Student: The starting design is a minibinder of 89 residues: SEALLRLLKRAIAEDPELFKLYVLQSLLFGGDDEEARERRRRWEEDRTVPVREVIELLGLSREAFEELMRYYAERGGDAAAEFLRMVRR

Its target is a PD-(D/E)XK nuclease superfamily protein from Bacteroides, possibly a single domain of it: MEKVSLLMKDSSEGDSQKETMIDFILSWTLRRSIQQYSEEKPILYQYCRKILGKLIGIEMTDDVQVTSVETWKQWKYIDLWANIRITCNGKEEFHAVLIENKAYTPTHHNQLARYKAIFDQVCEEYMPNTKRHYILITALDEMPAMLANECKENGYIPFCLGDLNDYEQQDSESDLFNEFWLRYW

The two are predicted to dock like this:
């Protein structure tokens, strides 16, 4: 039985407002992956770690600890910028993630290439030993072919929100997480 | 709308400090037009942002915004106190 989101199904909010809330939820989700939150809401913690792992292409085993997450909305024109520090078997890794949120709007004017160039320049100047990730997220059920091709051409990994969750999972301790990630829109 | 107000209340309940940062970053980092530069100049001078622009960012009616701010004041602790000092005419 499909679980339908009471918040998102009845929302008549404009696409820009939904994109804005998606950025908040993504930022919050990533920040809840930090090790210090492992005991407060353990189900939520594990779900958030799994989402973060999908974004940076790693499996979140017990050997991997997220030690810091900093998120920046609109900094340098980038919808969401995340700086993530992890340790794996005692060795630190630094990750920088460019997240472009195209919930319901197409890209135009080569936005993906321009934002990547800005992101790369800042990383090369200030964070040269950081692994970089270029992510595009859409709230659409399926990635449009044109957008998928643009991601491929510019080195972005595309995700629909459904690629990051698992509707079959039990609810977490957070109603916000459940309504956003575990319910159909 | 009612659904948006409920969503924002849940966001505040989950992380009142992040809600504050989210609003401030949206207003202070976004854009390069003259209005954006004036917001940044105002922020540098007195650490305030215009209440009208917060309402527009959140997409709420005045009544819903006032309800959200009452909820934030009750539940947000130090983050709410700081936020309410920053949001001005």
């Amino acid at each position: 039985m499909e679980k339908v989101s009471l918040l998102m199904k009845d929302s008549s909010e404009g696409d820009s407002q939904k994109e804005t809330m998606i950025d908040f939820i993504l930022s919050w989700t990533l920040r809840r992956s930090i090790q210090q939150y492992s005991e407060e809401k353990p189900i939520l913690y594990q779900y958030c770690r799994k989402i973060l792992g999908k974004l940076i292409g790693i499996e979140m085993t017990d050997d991997v600890q997220v030690t810091s997450v900093e998120t920046w909305k609109q900094w340098k024109y980038i919808d969401l910028w995340a700086n993530i520090r992890i340790t794996c078997n005692g060795k630190e890794e630094f990750h920088a993630v460019l997240i472009e949120n195209k919930a319901y709007t197409p890209t135009h004017h080569n936005q993906l290439a321009r934002y990547k160039a800005i992101f790369d320049q800042v990383c090369e100047e200030y964070m040269p030993n950081t692994k970089r990730h270029y992510i595009l997220i859409t709230a659409l059920d399926e990635m449009p072919a044109m957008l998928a091709n643009e991601c491929k051409e510019n080195g972005y990994i595309p995700f629909c929100l459904g690629d990051l969750n698992d509707y079959e999972q039990q609810d977490s301790e957070s109603d916000l997480f459940n309504e956003f990630w575990l319910r159909y829109w | 709308s009612e659904a948006l107000l409920r969503l924002l209340k849940r966001a505040i309940a989950e992380d009142p400090e992040l809600f504050k940062l989210y609003v401030l970053q949206s207003l202070l980092f976004g854009g390069d037009d003259e209005e954006a530069r004036e917001r940044r100049r105002r922020w540098e001078e007195d650490r305030t942002v215009p209440v009208r622009e917060v309402i527009e960012l959140l997409g709420l009616s005045r009544e819903a915004f006032e309800e959200l701010m009452r909820y934030y004041a009750e539940r947000g602790g130090d983050a709410a106190a700081e936020f309410l000092r920053m949001v001005r005419r």

How does the design sit?

Tutor: The structures are computed, and every effect on binding is a model's judgment of the interface, with nothing measured. The binder leans mainly on its first two helices. In helix 1, Leu7, Leu8 and Ala11 cover a nonpolar patch formed by target Leu7, Met21 and Phe24, while Glu14 pairs with target Lys41. In helix 2, Leu18 and Tyr22 also meet target Phe24, and Gln25, Ser26 and Phe29 follow the target from Trp72 to Trp75.

Student: What does Gln25Leu + Ala79Asp do to the binder in the first round?

Tutor: Gln25 hydrogen-bonds to the backbone of target Lys73; Ala79, in helix 6, has no lasting target contact. The pair underperforms the start by a wide margin in silico, with no reliable placement on the target. The lost bond might matter here, or aspartate might disturb its helix; the edits cannot be separated.

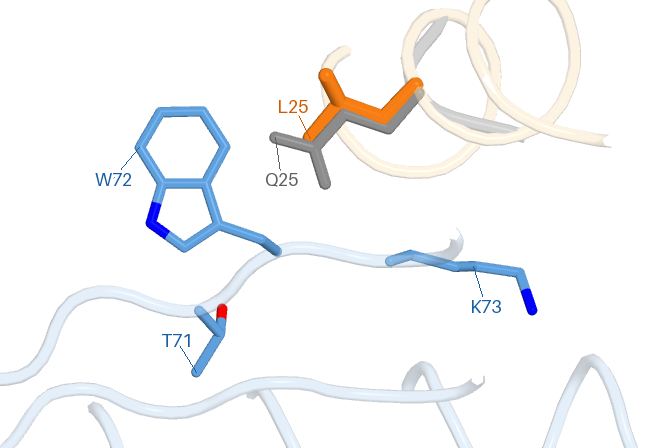
Gln25Leu is overlaid on the earlier pose near target Trp72 and Lys73, with the old side chain gray, the new one orange and target residues blue. Dashes in these pictures mark polar contacts in a single prediction; the discussion ignores those that don't recur across predictions.

Student: And Glu14Met?

Tutor: Besides its salt bridge to target Lys41, Glu14 hydrogen-bonds to target Ser174 and rests against Trp28 and Leu176. Methionine greatly underperforms in silico, leaving the pose uncertain. It offers length without charge, so it probably cannot replace those polar links.

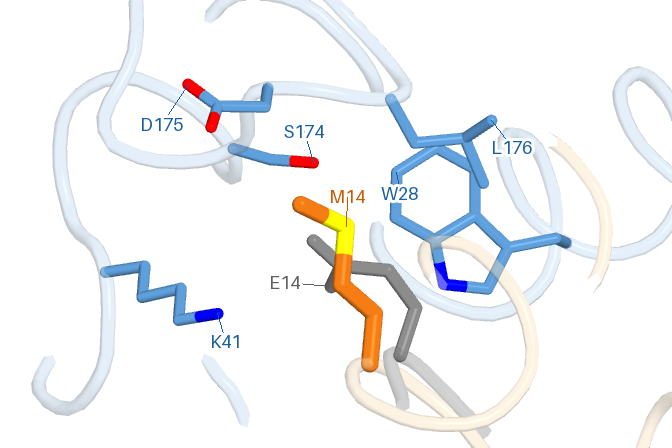
Glu14Met is shown with target Trp28, Lys41 and Ser174.

Student: What about Leu7Lys + Arg10Lys in helix 1?

Tutor: Binder Leu7 touches target Leu7 and Met21, and Arg10 lies against target Leu176. In silico this variant underperforms severely, and no convincing pose emerges. A charge on the nonpolar patch is a plausible cause, though either edit could contribute.

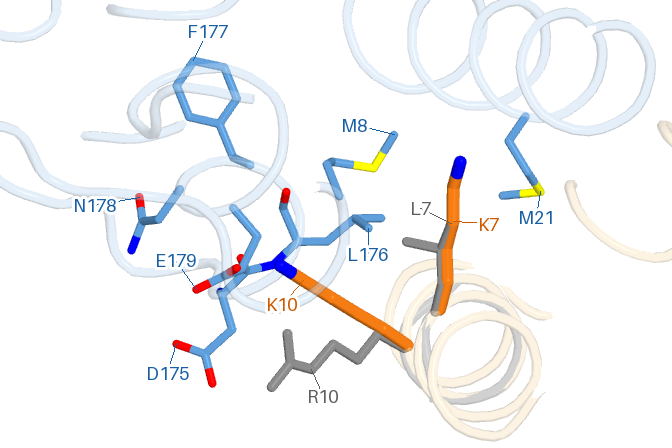
Leu7Lys + Arg10Lys appears beside target Met21 and Leu176.

Student: How does Arg10Glu + Asp15Gly fare?

Tutor: Arg10 meets target Leu176, while Asp15, in a loop, only grazes target Trp28 and Arg31. The combination underperforms in silico. Glu10 bridges to target Lys41 and hydrogen-bonds to Ser174 and the neighboring backbone, but sits near the negative Asp175. The binder shifts, and its Leu7 and Leu8 leave target Met21. Repulsion and lost packing may outweigh the new bonds, and glycine may loosen the loop.

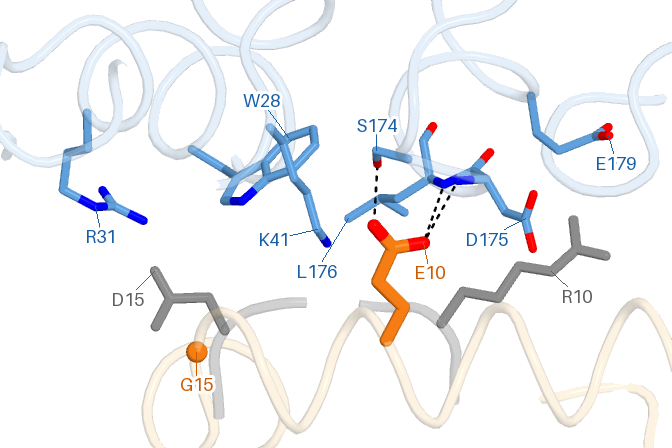
Arg10Glu + Asp15Gly is drawn with target Trp28, Lys41, Asp175 and Leu176.

Student: What happens with Glu14Val?

Tutor: This replaces the partner of target Lys41 and Ser174, and it underperforms heavily in silico, without a dependable pose. Valine's short, nonpolar side chain presumably serves neither, and its branching suits helices poorly.

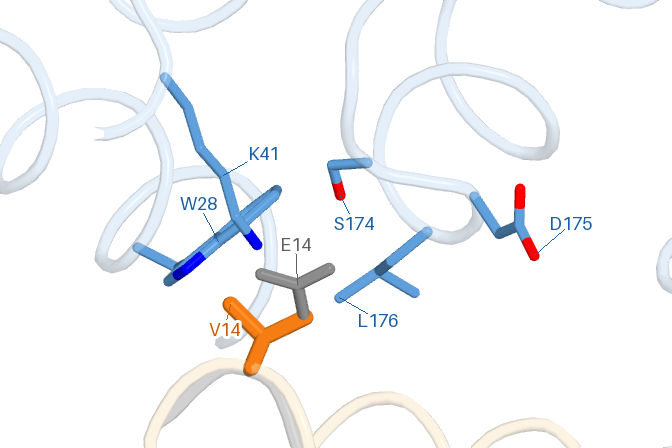
Glu14Val is shown near target Lys41, Ser174 and Leu176.

Student: And Glu14Gly?

Tutor: The same polar links are at stake, along with packing against target Trp28 and Leu176. Glycine underperforms by a large margin in silico, with the placement unresolved. The missing carboxylate is the likely common cause at this position.

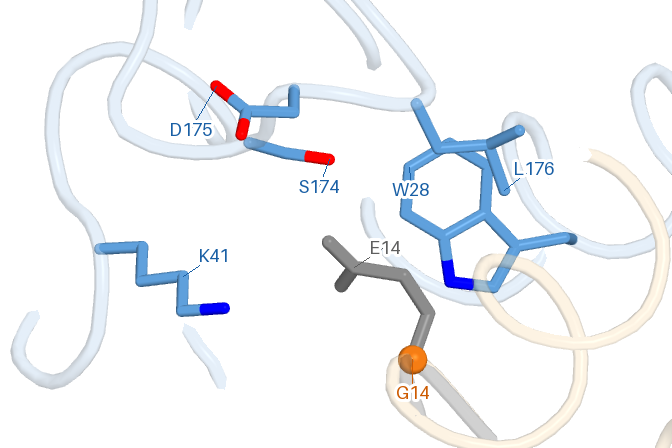
Glu14Gly appears with target Trp28, Lys41 and Leu176.

Student: What does Glu14Met + Gln25Asp give?

Tutor: The original residues hold target Lys41 and the Lys73 backbone, respectively. Together the edits strongly underperform in silico, yielding no trustworthy pose. Glu14Met alone does likewise, so this says little about aspartate.

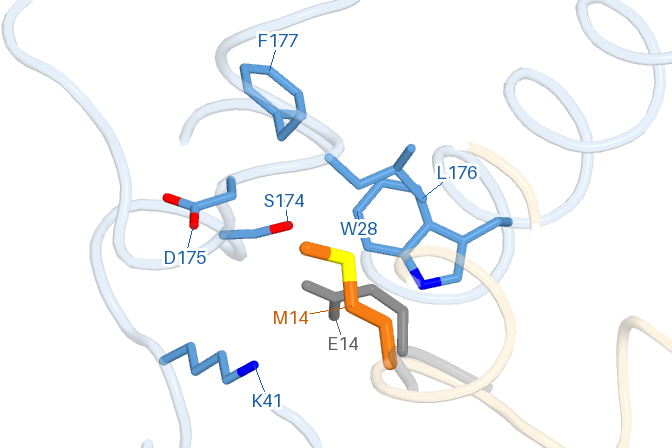
The Glu14Met edit is drawn near target Lys41, Ser174 and Phe177.

Student: How about Leu18Lys, in helix 2?

Tutor: Leu18 nestles among target Phe24, Ser27, Trp28 and Arg31. In silico, lysine underperforms sharply, and its position cannot be pinned down. A positive charge probably fits badly in this partly nonpolar site beside an arginine.

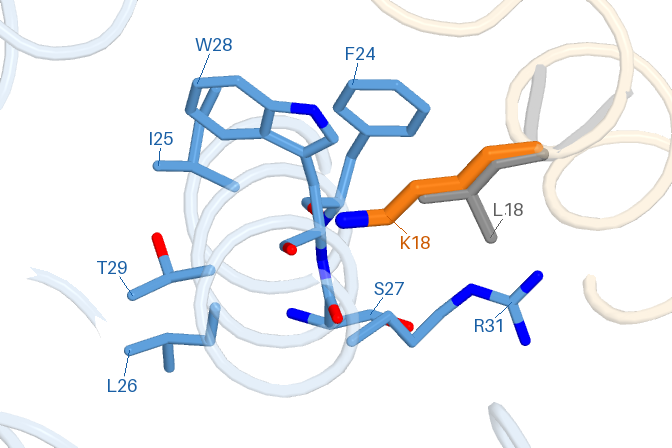
Leu18Lys is shown among target Phe24, Ser27, Trp28 and Arg31.

Student: And Leu7Gln?

Tutor: The binder's leucine contacts target Leu7 and Met21. Glutamine greatly underperforms in silico, again without a settled pose. Since even an uncharged polar replacement suffers, the patch seems to need a hydrophobic partner.

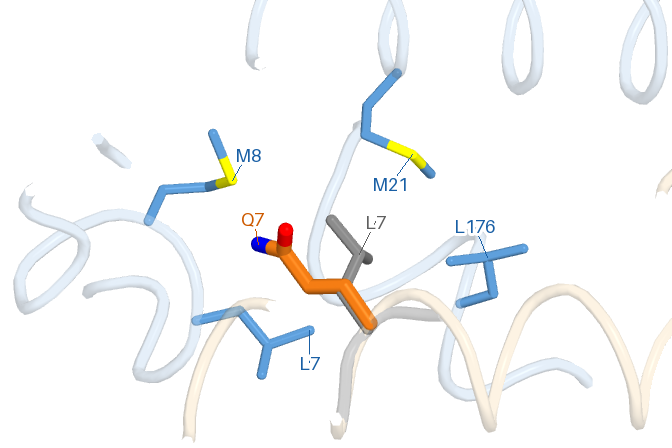
Leu7Gln appears beside target Leu7, Met8 and Met21.

Student: What comes of Gln25Phe + Ser26Val?

Tutor: Both original residues meet target Lys73, Gln25 by a hydrogen bond and Ser26 by packing. The variant underperforms severely in silico. With no reliable pose, contacts cannot explain why, and neither edit can be singled out.

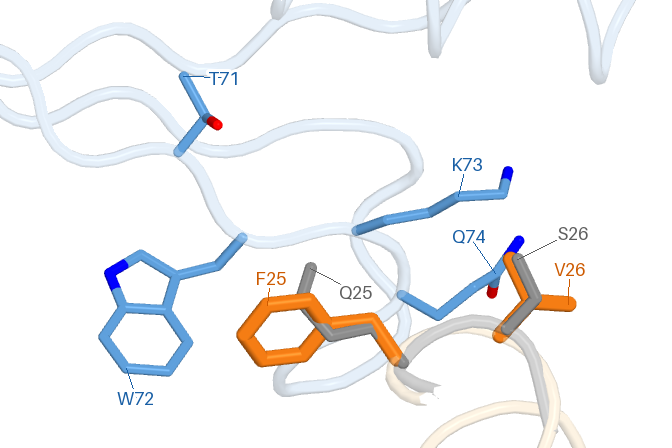
Gln25Phe + Ser26Val is drawn with target Trp72, Lys73 and Gln74.

Student: What about Glu14Gln + Gly30Glu?

Tutor: Glu14 pairs with target Lys41, and Gly30, in a loop, just brushes target Gln74. This round underperforms heavily in silico, with an uncertain pose, so the start remains the current lead. Glutamine keeps glutamate's shape, which suggests the charge matters, although Gly30Glu may share the blame.

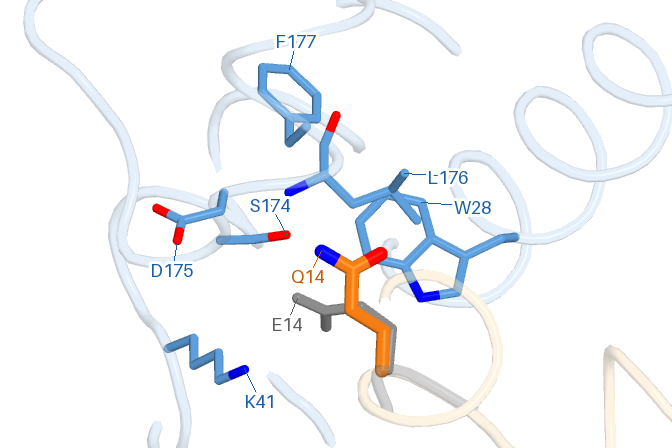
The Glu14Gln edit is shown near target Trp28, Lys41 and Ser174.

Student: How does Leu21Glu do?

Tutor: Leu21, in helix 2, has no consistent contact with the target. Glutamate outperforms the current lead in silico and is carried forward. It forms a salt bridge with target Arg31, probably turning an idle position into an extra anchor beside the patch that binder Leu18 covers.

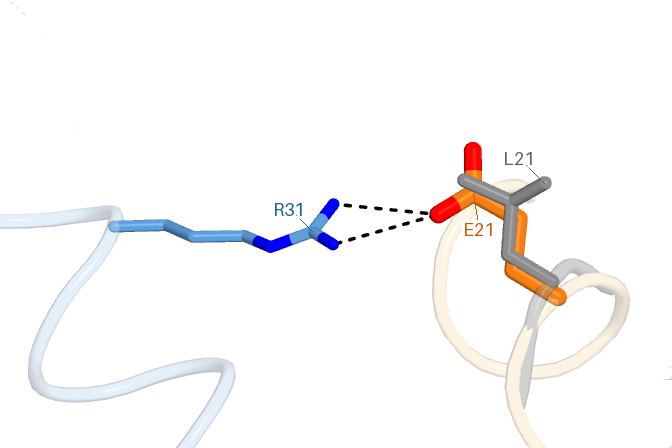
Leu21Glu appears with target Arg31.

Student: And Gly59Ser on that background?

Tutor: Gly59, in a loop, scarcely reaches target Gln17. Serine is about level with the current lead in silico and is not kept. It does rest against Gln17, but that small contact apparently adds little.

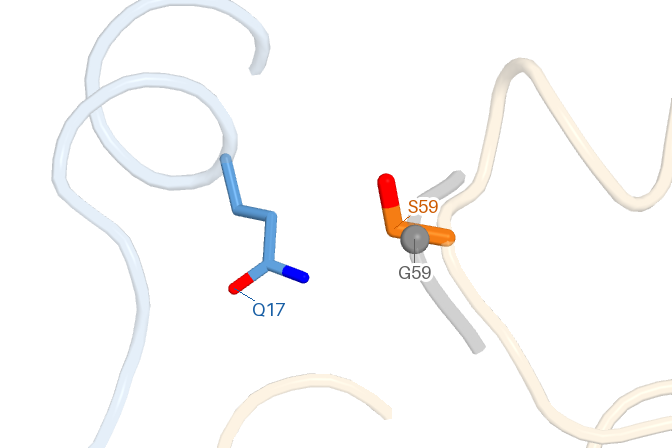
Gly59Ser is drawn beside target Gln17.

Student: What does Gln25Phe + Gly59Tyr do?

Tutor: Gln25 bonds to the backbone of target Lys73, and Gly59 skims target Gln17. The pair outperforms by a wide margin in silico and becomes the current lead. Phe25 lies against target Glu70, while Tyr59 spreads over target Ser16, Gln17 and Thr20. The pose shifts: binder Glu2 and Ala3 gain backbone hydrogen bonds to target Glu13, while binder Leu8, Glu14 and Leu18 lose packing on target Met21, Trp28 and Phe24, respectively. The large rings may help by covering more surface, but neither edit is tested alone, and Gln25Phe also appears in an underperforming pair.

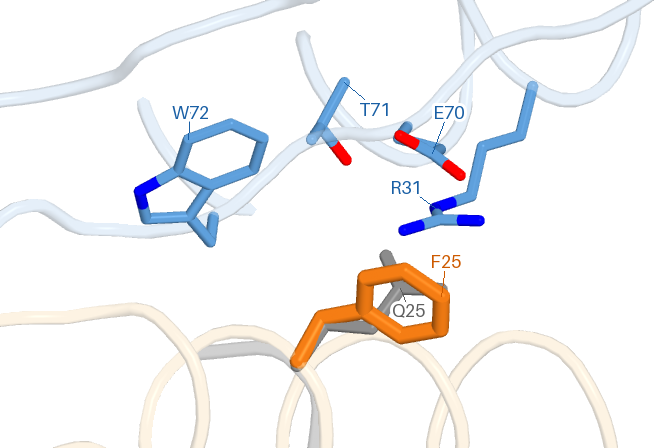
Gln25Phe is shown near target Glu70 and Trp72, with the old binder overlaid on the new pose.

Student: And Ser26Asn + Phe29Val?

Tutor: In the current lead, both residues touch target Trp72, and Ser26 also meets Lys73 and hydrogen-bonds to its backbone. In silico the variant strongly underperforms. Both replacements still reach Trp72, Val29 adding a backbone hydrogen bond, and Asn26 keeps the Lys73 bond but loses that packing. Farther away, binder Arg6, Glu14 and Asp15 lose packing on target Leu7, Leu176 and Trp28, respectively. A poorer local fit may loosen the wider interface, though each edit's share is unknown.

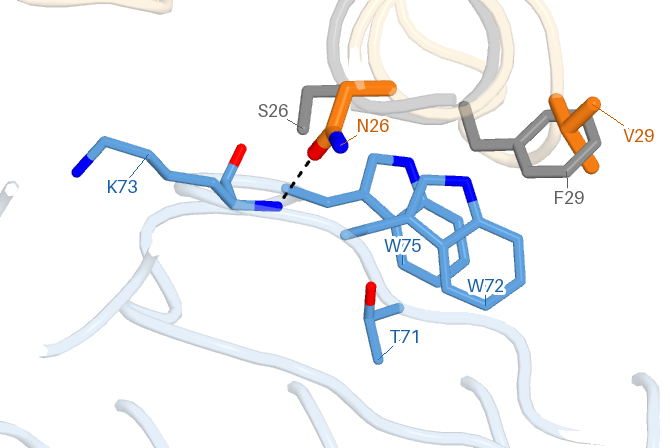
Ser26Asn + Phe29Val appears with target Trp72, Lys73 and Trp75.

Student: Which design ranks highest overall?

Tutor: The one carrying Leu21Glu + Gln25Phe + Gly59Tyr, which far outperforms the start in silico and has a confidently predicted interface: SEALLRLLKRAIAEDPELFKEYVLFSLLFGGDDEEARERRRRWEEDRTVPVREVIELLYLSREAFEELMRYYAERGGDAAAEFLRMVRR

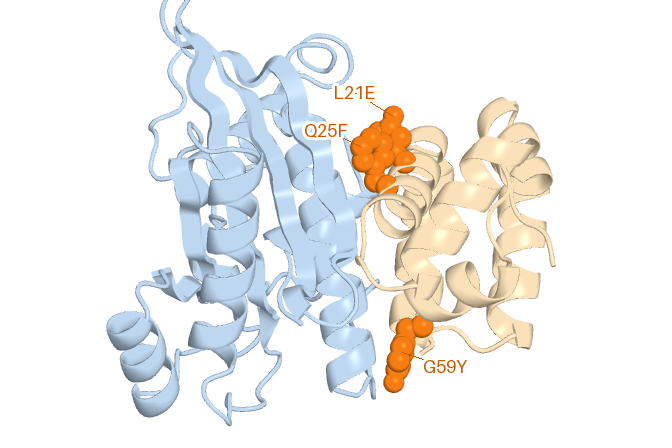
The whole final complex shows the target in pale blue and the binder in pale orange, with Glu21, Phe25 and Tyr59 as orange spheres.

Student: So what does this target want from a binder?

Tutor: The predictions favor a hydrophobic center with acidic anchors beside it. Binder Leu7 covers target Leu7, Met21, Phe24 and Phe180, and binder Leu18 lies against target Trp28, Arg31 and Arg32. Glutamates at binder positions 14 and 21 pair with target Lys41 and Arg31. Aromatic residues at 25 and 59 are favored as a pair, reaching target Glu70 and the helix around Gln17, with the small Ser26 and aromatic Phe29 retained against target Trp72.

For predicted binding, avoid polar or charged replacements like those tried at 7 and 18, removing the carboxylate at 14, and changing 26 and 29 together to asparagine and valine. Added contacts alone are no guarantee: the variant with glutamate at 10 gains polar bonds yet gives up nonpolar packing and ranks lower.